Side-chain changes in a nanobody against a Herbaspirillum DUF1566 protein

The target is a DUF1566 domain-containing protein from Herbaspirillum, possibly just one domain of it.

Target sequence: MQTETTIEACGAKLTVSTEALFKAWLQQQFAPAVPVTHFGLPALAEGEVYAGVILTEDGRPSHHLVLLPGESEDINHADAIEWAKSISGELPTRNEQSLLFANAKKHFEQRAYWSQELHSEDGWAWCQYFSDGYQGYDRTSHALRARAVRRLPI

Starting nanobody sequence: QVQLQESGGGLVQAGGSLRLSCAASGSILSIPNVDWDRQAPGKQRELVATIPLLEPTKYADSVKGRFTISRDNAKNTVYLQMNSLKPEDTAVYYCNAYGPFESVPFSDYWGQGTQVTVSS

Modelled complex:
């Protein structure tokens, strides 16, 4: 029987006594009937903003949406996609932009921001105006603002 | 149903000026968003200037400070004032108008272009 157990999460390692883990497990078994298999919602990094839960089309939870710090003020669509990846995020979908408008609009300028979604016509992509939440489209060669999100599956 | 007519191109010496016009006619009552693009022989078409309805005007770095885009809604016309012209500005200049984000799901119109030639 091992005397220690190593747990790895989010790139960190924690080594603890196997006995301590077993005791913690036992305490959990005698706790109230609502088991928690997660550590709860992940802590937000500095400058991140929690925007809420995105649902699937059938109304089930899909993921938590987190707005990342930082913004590009003048960027075409292809470069915006690469920029968002460079900060470990992605451009939001249109549905995610609606949630950002509802819950986080104070963190945006009253300007157009790229969505990740391409229009069905070549050379166009979707965007959202954060002044009123209107969703439109623009040429991918145009420069708009961009912000990035990360997604936490549920 | 919507037609764009560019005009004002021609031959000009380096350092000179031209003013391009993009006049809209047909079933459009106002010009919502307009770009000026250019295409030199053997090169890809590039954005020169944009005057969107809901965003500020913007310019390509190569023309900032020399070119000015403006509109006259009473004449349904957008202008590109080109000053301090250089031989590398030689191209066919196109205007592109695209509609507002309302009941029409997509609209995109191009003129046939006007040649600008800048001699050294």
């Amino acid at each position: 029987m091992q005397t220690e157990t190593t747990i790895e999460a989010c790139g960190a390692k924690l080594t603890v006594s196997t006995e301590a883990l077993f005791k913690a497990w036992l305490q959990q078994q005698f706790a109230p009937a609502v088991p928690v298999t997660h550590f709860g919602l992940p802590a937000l990094a500095e400058g991140e903003v929690y925007a809420g839960v995105i649902l699937t089309e059938d109304g089930r939870p899909s993921h938590h949406l987190v707005l990342l710090p930082g913004e590009s003020e003048d960027i075409n669509h292809a470069d915006a996609i690469e920029w968002a990846k460079s900060i470990s995020g992605e451009l939001p979908t249109r549905n995610e932009q609606s949630l950002l408008f509802a819950n986080a609009k104070k963190h945006f300028e009253q300007r157009a921001y790229w969505s990740q979604e391409l229009h069905s016509e070549d050379g166009w992509a979707w965007c959202q105006y954060f002044s009123d939440g209107y969703q439109g489209y623009d040429r991918t060669s145009h420069a708009l603002r961009a912000r990035a999100v990360r997604r936490l599956p549920i | 149903q919507v037609q764009l007519q560019e005009s004002g191109g021609g031959l000009v010496q380096a350092g000179g000026s031209l003013r391009l016009s993009c006049a809209a006619s047909g079933s459009i009552l106002s010009i919502p968003n307009v770009d000026w693009d250019r295409q030199a022989p053997g090169k890809q078409r590039e954005l020169v200037a944009t005057i969107p309805l809901l965003e500020p005007t913007k310019y390509a770095d190569s023309v900032k400070g020399r070119f000015t885009i403006s509109r006259d809604n009473a004449k349904n016309t957008v202008y590109l004032q080109m000053n301090s012209l250089k031989p590398e500005d030689t191209a066919v200049y196109y205007c592109n108008a695209y509609g507002p984000f309302e009941s029409v799901p997509f609209s995109d119109y191009w003129g046939q272009g006007t040649q600008v030639t800048v001699s050294s």

The site spans strands and loops, where the target's aromatic Trp124, Tyr129, Tyr137 and His142 lie among the charged Arg111, Asp138 and Arg139. Numbering runs sequentially along each chain rather than by an antibody scheme. All structures and binding effects here, however plausible, are computed rather than measured. Each candidate makes substitutions in the running best, initially the starting nanobody.

The first candidate is Leu54→Lys in CDR2, where leucine rests against target Tyr129. The modelled interface improves, and this becomes the running best. Lysine retains that contact, reaches target Tyr134 and forms a salt bridge with target Asp132. Its long chain probably stands in for leucine while adding a complementary charge.

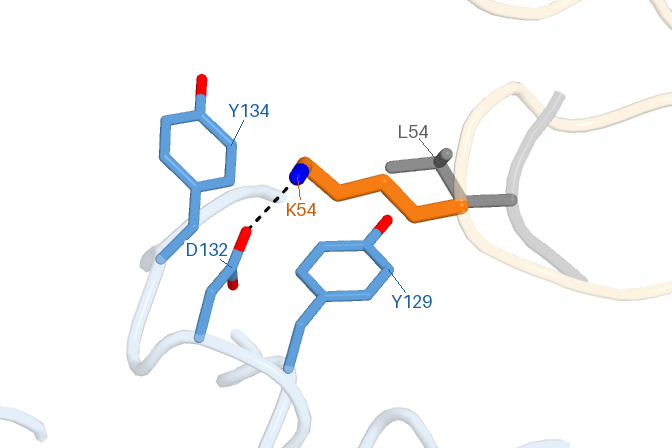
Leu54→Lys, with the old side chain gray, the new one orange, and target Tyr129, Asp132 and Tyr134 blue. Each close-up shows one of several predicted models, with close polar atoms joined by dashes; the discussion ignores those that don't recur across predictions.

Gly99→Gln changes a CDR3 residue that only grazes target Tyr137. By the model, this candidate is far more likely to bind, and it is kept. A backbone hydrogen bond now links position 99 with that tyrosine, and binder Glu102 settles against target Trp126. Replacing flexible glycine may steady the loop.

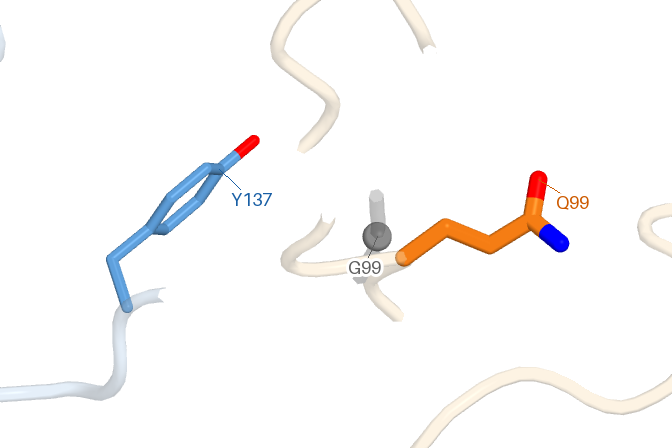
Gln at position 99 replacing Gly, beside target Tyr137.

Gln99→Pro replaces that same glutamine, with its backbone bond to target Tyr137. The modelled interface deteriorates sharply, so glutamine stays. Proline makes no lasting target contact, plausibly because it lacks an amide hydrogen and restricts the backbone's shape.

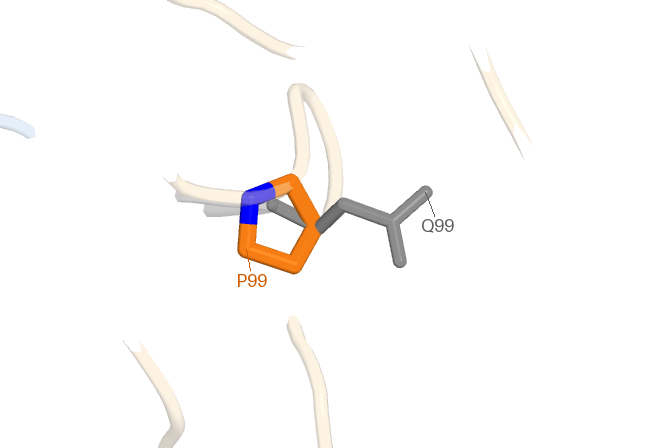
Close-up of Gln99→Pro.

Next comes Asp35→Phe/Phe106→Asn. In CDR1, Asp35 forms a salt bridge with target Arg139 and a hydrogen bond with target His142. In CDR3, Phe106 lies against target His119, Glu121, Trp124 and Tyr137. The pair is far less likely to bind, by the model, and is dropped. Binder Phe35 trades polar bonds for packing, while Asn106 loses target Glu121. Either substitution could be responsible.

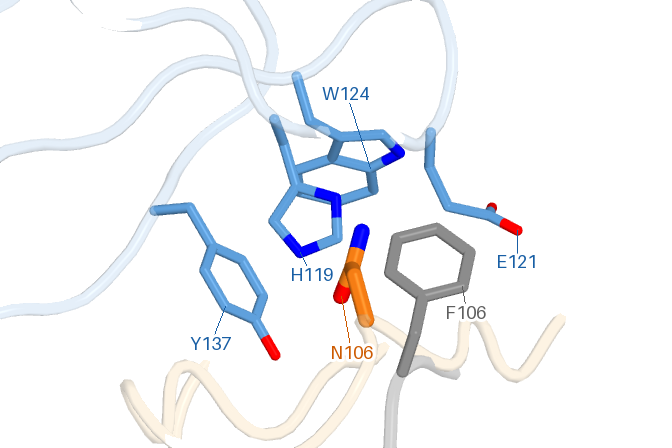
Phe106→Asn among target His119, Glu121, Trp124 and Tyr137.

Asp35→Trp/Phe106→Lys alters the same two residues, with the same initial contacts. The modelled interface deteriorates greatly, leaving the running best unchanged. The new tryptophan meets target Trp124, Arg139 and His142, but the lysine finds no stable partner. Bulk at 35, loss of the ring at 106, or both may be costly.

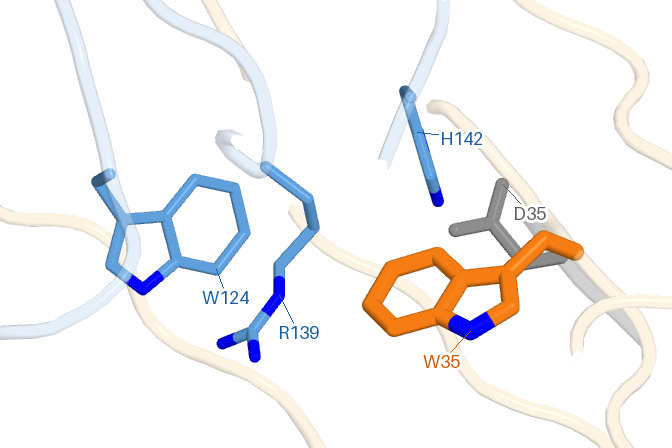
Asp35→Trp near target Trp124, Arg139 and His142.

Lys54→Ser/Phe106→Leu changes the lysine touching target Tyr129 and Asp132, along with that same phenylalanine. By the model, binding is far less likely, and neither is kept. Serine loses the salt bridge, whereas leucine retains all four of phenylalanine's neighbours. This suggests a cost at 54, though leucine may also fit less well.

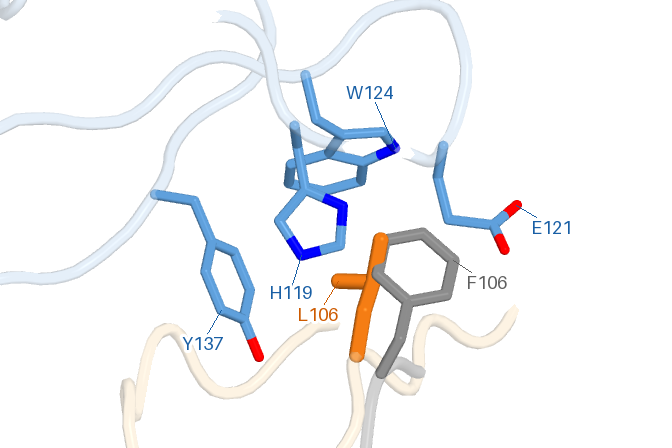
Phe106→Leu among target His119, Glu121, Trp124 and Tyr137.

In Glu55→Ser/Ser103→Thr, the CDR2 glutamate pairs with target Arg111 and bonds to the backbone of target Ala112, while the CDR3 serine brushes target Tyr134. The modelled interface deteriorates, and the running best stands. Threonine gains a hydrogen bond to that tyrosine, which apparently cannot offset losing both of glutamate's bonds.

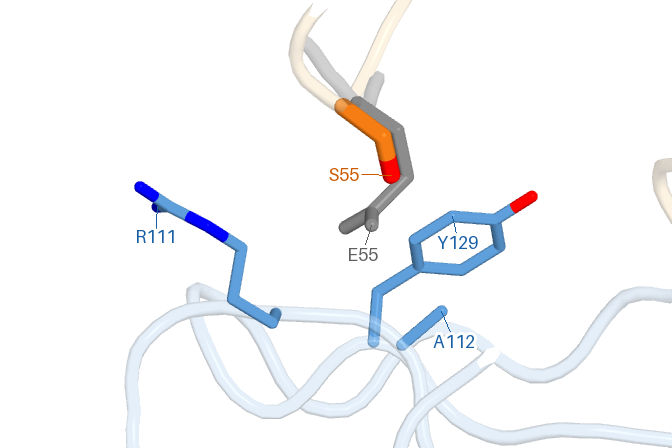
Glu55→Ser near target Arg111, Ala112 and Tyr129.

Phe101→Gln/Asp108→Ala alters CDR3 residues resting on target Tyr134 and Trp124, respectively. This candidate is less likely to bind, by the model, and is set aside. Alanine keeps its contact, but glutamine only skims target Gln135, Gly136 and Tyr137. Lost aromatic packing is a plausible cause, though the lost charge could matter too.

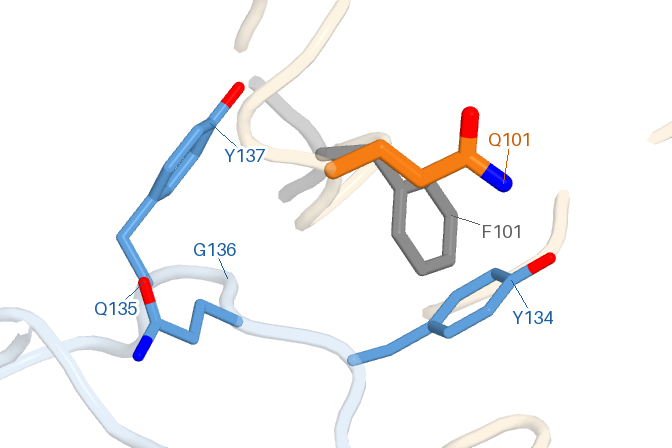
Phe101→Gln beside target Tyr134, Gln135, Gly136 and Tyr137.

Pro52→Tyr/Ser103→Gly replaces a CDR2 proline without lasting target contact and the serine brushing target Tyr134. The modelled interface improves, and both substitutions carry forward. The new tyrosine hydrogen-bonds to target Asp138, and binder Glu102 gains a salt bridge with target Arg94 and a backbone bond with target Gln135. Glycine contacts nothing steadily but may let CDR3 adjust, so the credit cannot be divided.

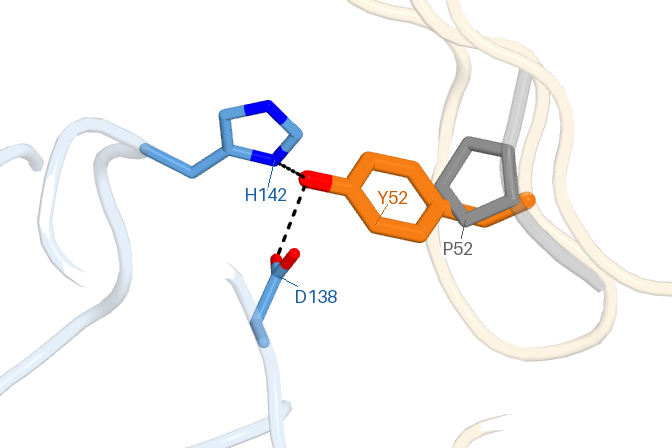
Pro52→Tyr near target Asp138 and His142.

Phe101→Arg/Pro105→Leu changes the ring now lying on target Tyr129 and a CDR3 proline grazing target Tyr137. The model makes this candidate far less likely to bind, and it is discarded. Both new residues make only glancing contact, binder Pro100 loses its backbone bond with target Tyr137, and binder Glu102 leaves target Arg94 and Trp126. The loop seems to have shifted.

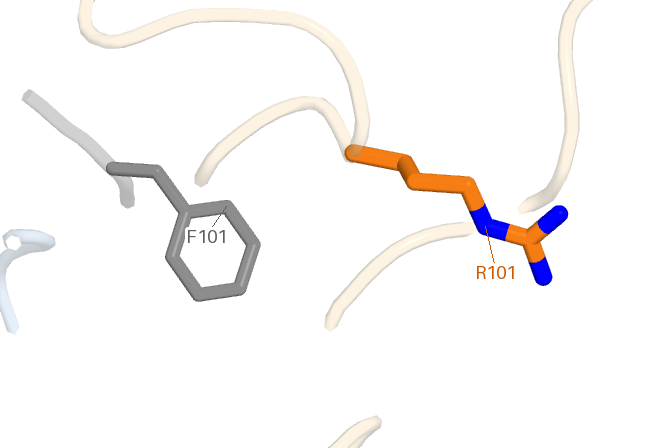
Phe101→Arg, with the old binder laid onto the new pose.

Tyr52→Leu/Ser107→Thr replaces the tyrosine bonded to target Asp138 and a CDR3 serine at the edge of target Tyr137. The modelled interface deteriorates, so neither stays. Threonine remains peripheral, while leucine has no hydroxyl to make the bond. That loss may contribute, as may the broken bridge between binder Glu102 and target Arg94.

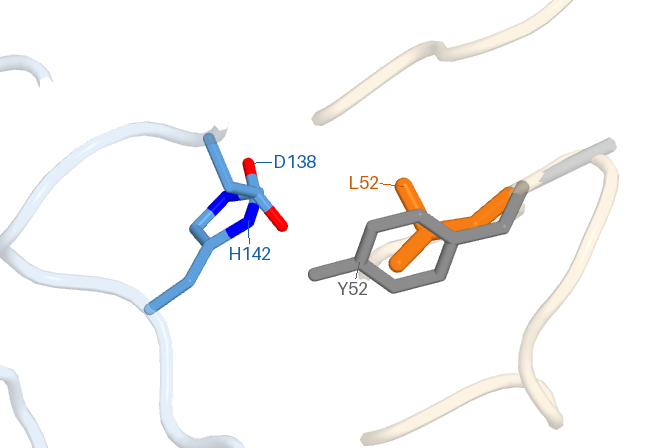
Tyr52→Leu near target Asp138 and His142.

Pro32→Leu/Asp35→Ala lies in CDR1, where the proline has no regular target partner and the aspartate bonds to target Arg139 and His142. By the model, this candidate is more likely to bind, and it becomes the running best. Leucine stays clear of the target and alanine hardly reaches it. However, the binder's framework Asp37 now pairs with target Arg139, and binder Tyr98 presses against target Asp138 and His142. A small residue at 35 may give these neighbours room, although its effect is not isolated.

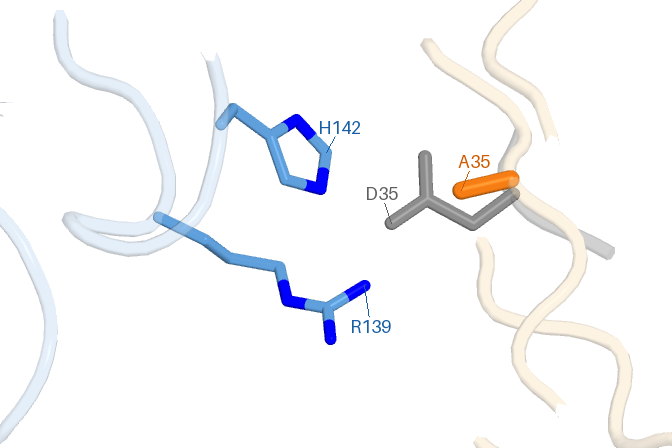
Asp35→Ala near target Arg139 and His142.

Pro100→Tyr changes a CDR3 residue bonded backbone to backbone with target Tyr137. The modelled interface deteriorates, and proline is retained. Tyrosine preserves that bond and adds packing against target Tyr129, but binder Gln99 loses its own backbone bond. Proline may hold its neighbour in position.

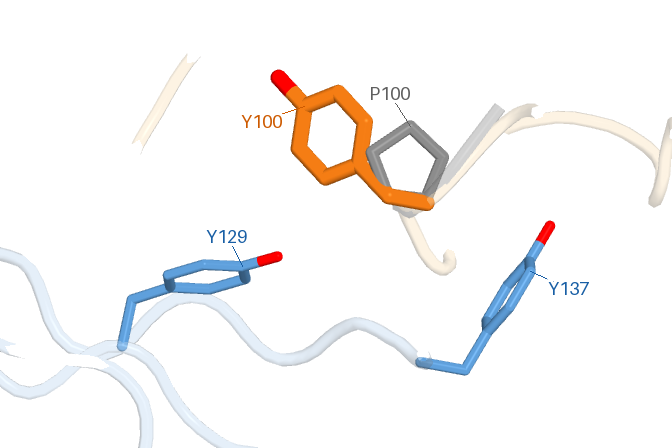
Pro100→Tyr near target Tyr129 and Tyr137.

Lys54→Arg exchanges the residue that lies on target Tyr129 and pairs with target Asp132. Binding is about as likely as before, by the model, so lysine remains. Arginine keeps both interactions and adds a hydrogen bond to target Ser131. Either long, positive side chain appears to serve.

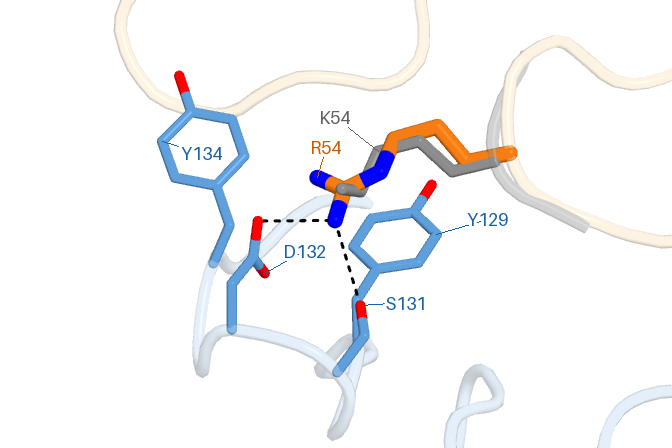
Lys54→Arg with target Tyr129, Ser131, Asp132 and Tyr134.

Lys54→Gly/Asn96→Val replaces that lysine and a CDR3 asparagine hydrogen-bonded to target Arg139. The modelled interface deteriorates severely, and the running best holds. Glycine loses the lysine's contacts, valine scarcely reaches the arginine, and binder Trp110 no longer rests on it. Removing polar anchors in two places probably explains the decline.

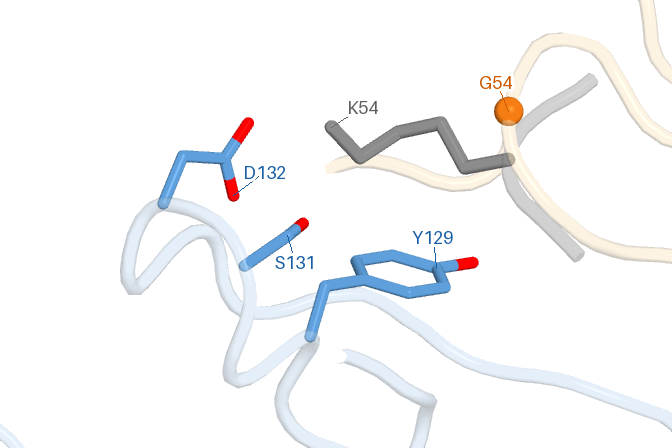
Lys54→Gly with target Tyr129, Ser131 and Asp132.

Tyr52→Arg/Lys58→Gln changes the tyrosine now bonded to target Asp138 and His142, and a CDR2 lysine bonded to the backbone of target Ala143. The modelled interface is about as good as before, and the pair is not adopted. Arginine forms a salt bridge with target Asp138, and glutamine preserves the backbone bond, suggesting an even exchange of polar contacts.

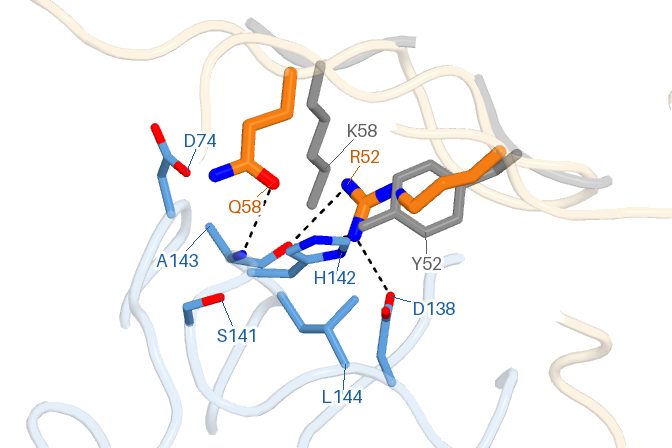
Tyr52→Arg/Lys58→Gln with target residues including Asp74, Asp138, His142 and Ala143.

The overall best design carries Pro32→Leu/Asp35→Ala/Pro52→Tyr/Leu54→Lys/Gly99→Gln/Ser103→Gly. By the model, it is far more likely to bind than the starting nanobody, and its interface is predicted with confidence.

Final sequence: QVQLQESGGGLVQAGGSLRLSCAASGSILSILNVAWDRQAPGKQRELVATIYLKEPTKYADSVKGRFTISRDNAKNTVYLQMNSLKPEDTAVYYCNAYQPFEGVPFSDYWGQGTQVTVSS

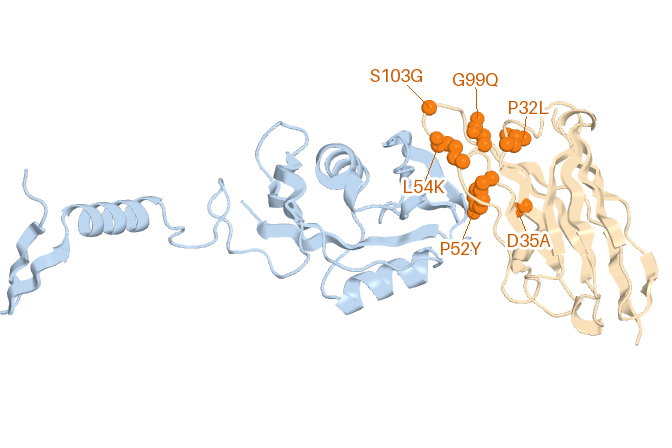
The final complex, with the target pale blue, the binder pale orange, and side chains that differ from the start as orange spheres.

Against this target, the predictions favor a CDR2 with complementary polar groups: lysine or arginine at 54 for target Tyr129 and Asp132, a hydrogen-bond donor at 52 for target Asp138, and glutamate at 55 beside target Arg111. In CDR3, they favor Gln99 and Pro100, whose backbones meet target Tyr137, phenylalanines at 101 and 106 against the target's aromatic patches, and Glu102 facing target Arg94. Around target Arg139 and His142, the preferred arrangement combines binder Asp37, Asn96 and Tyr98 with a small residue at 35.

The predictions argue against proline at 99 and tyrosine at 100. With less certainty, because those substitutions come in pairs, they also argue against bulky rings at 35, short side chains at 54 or 55, and giving up either phenylalanine.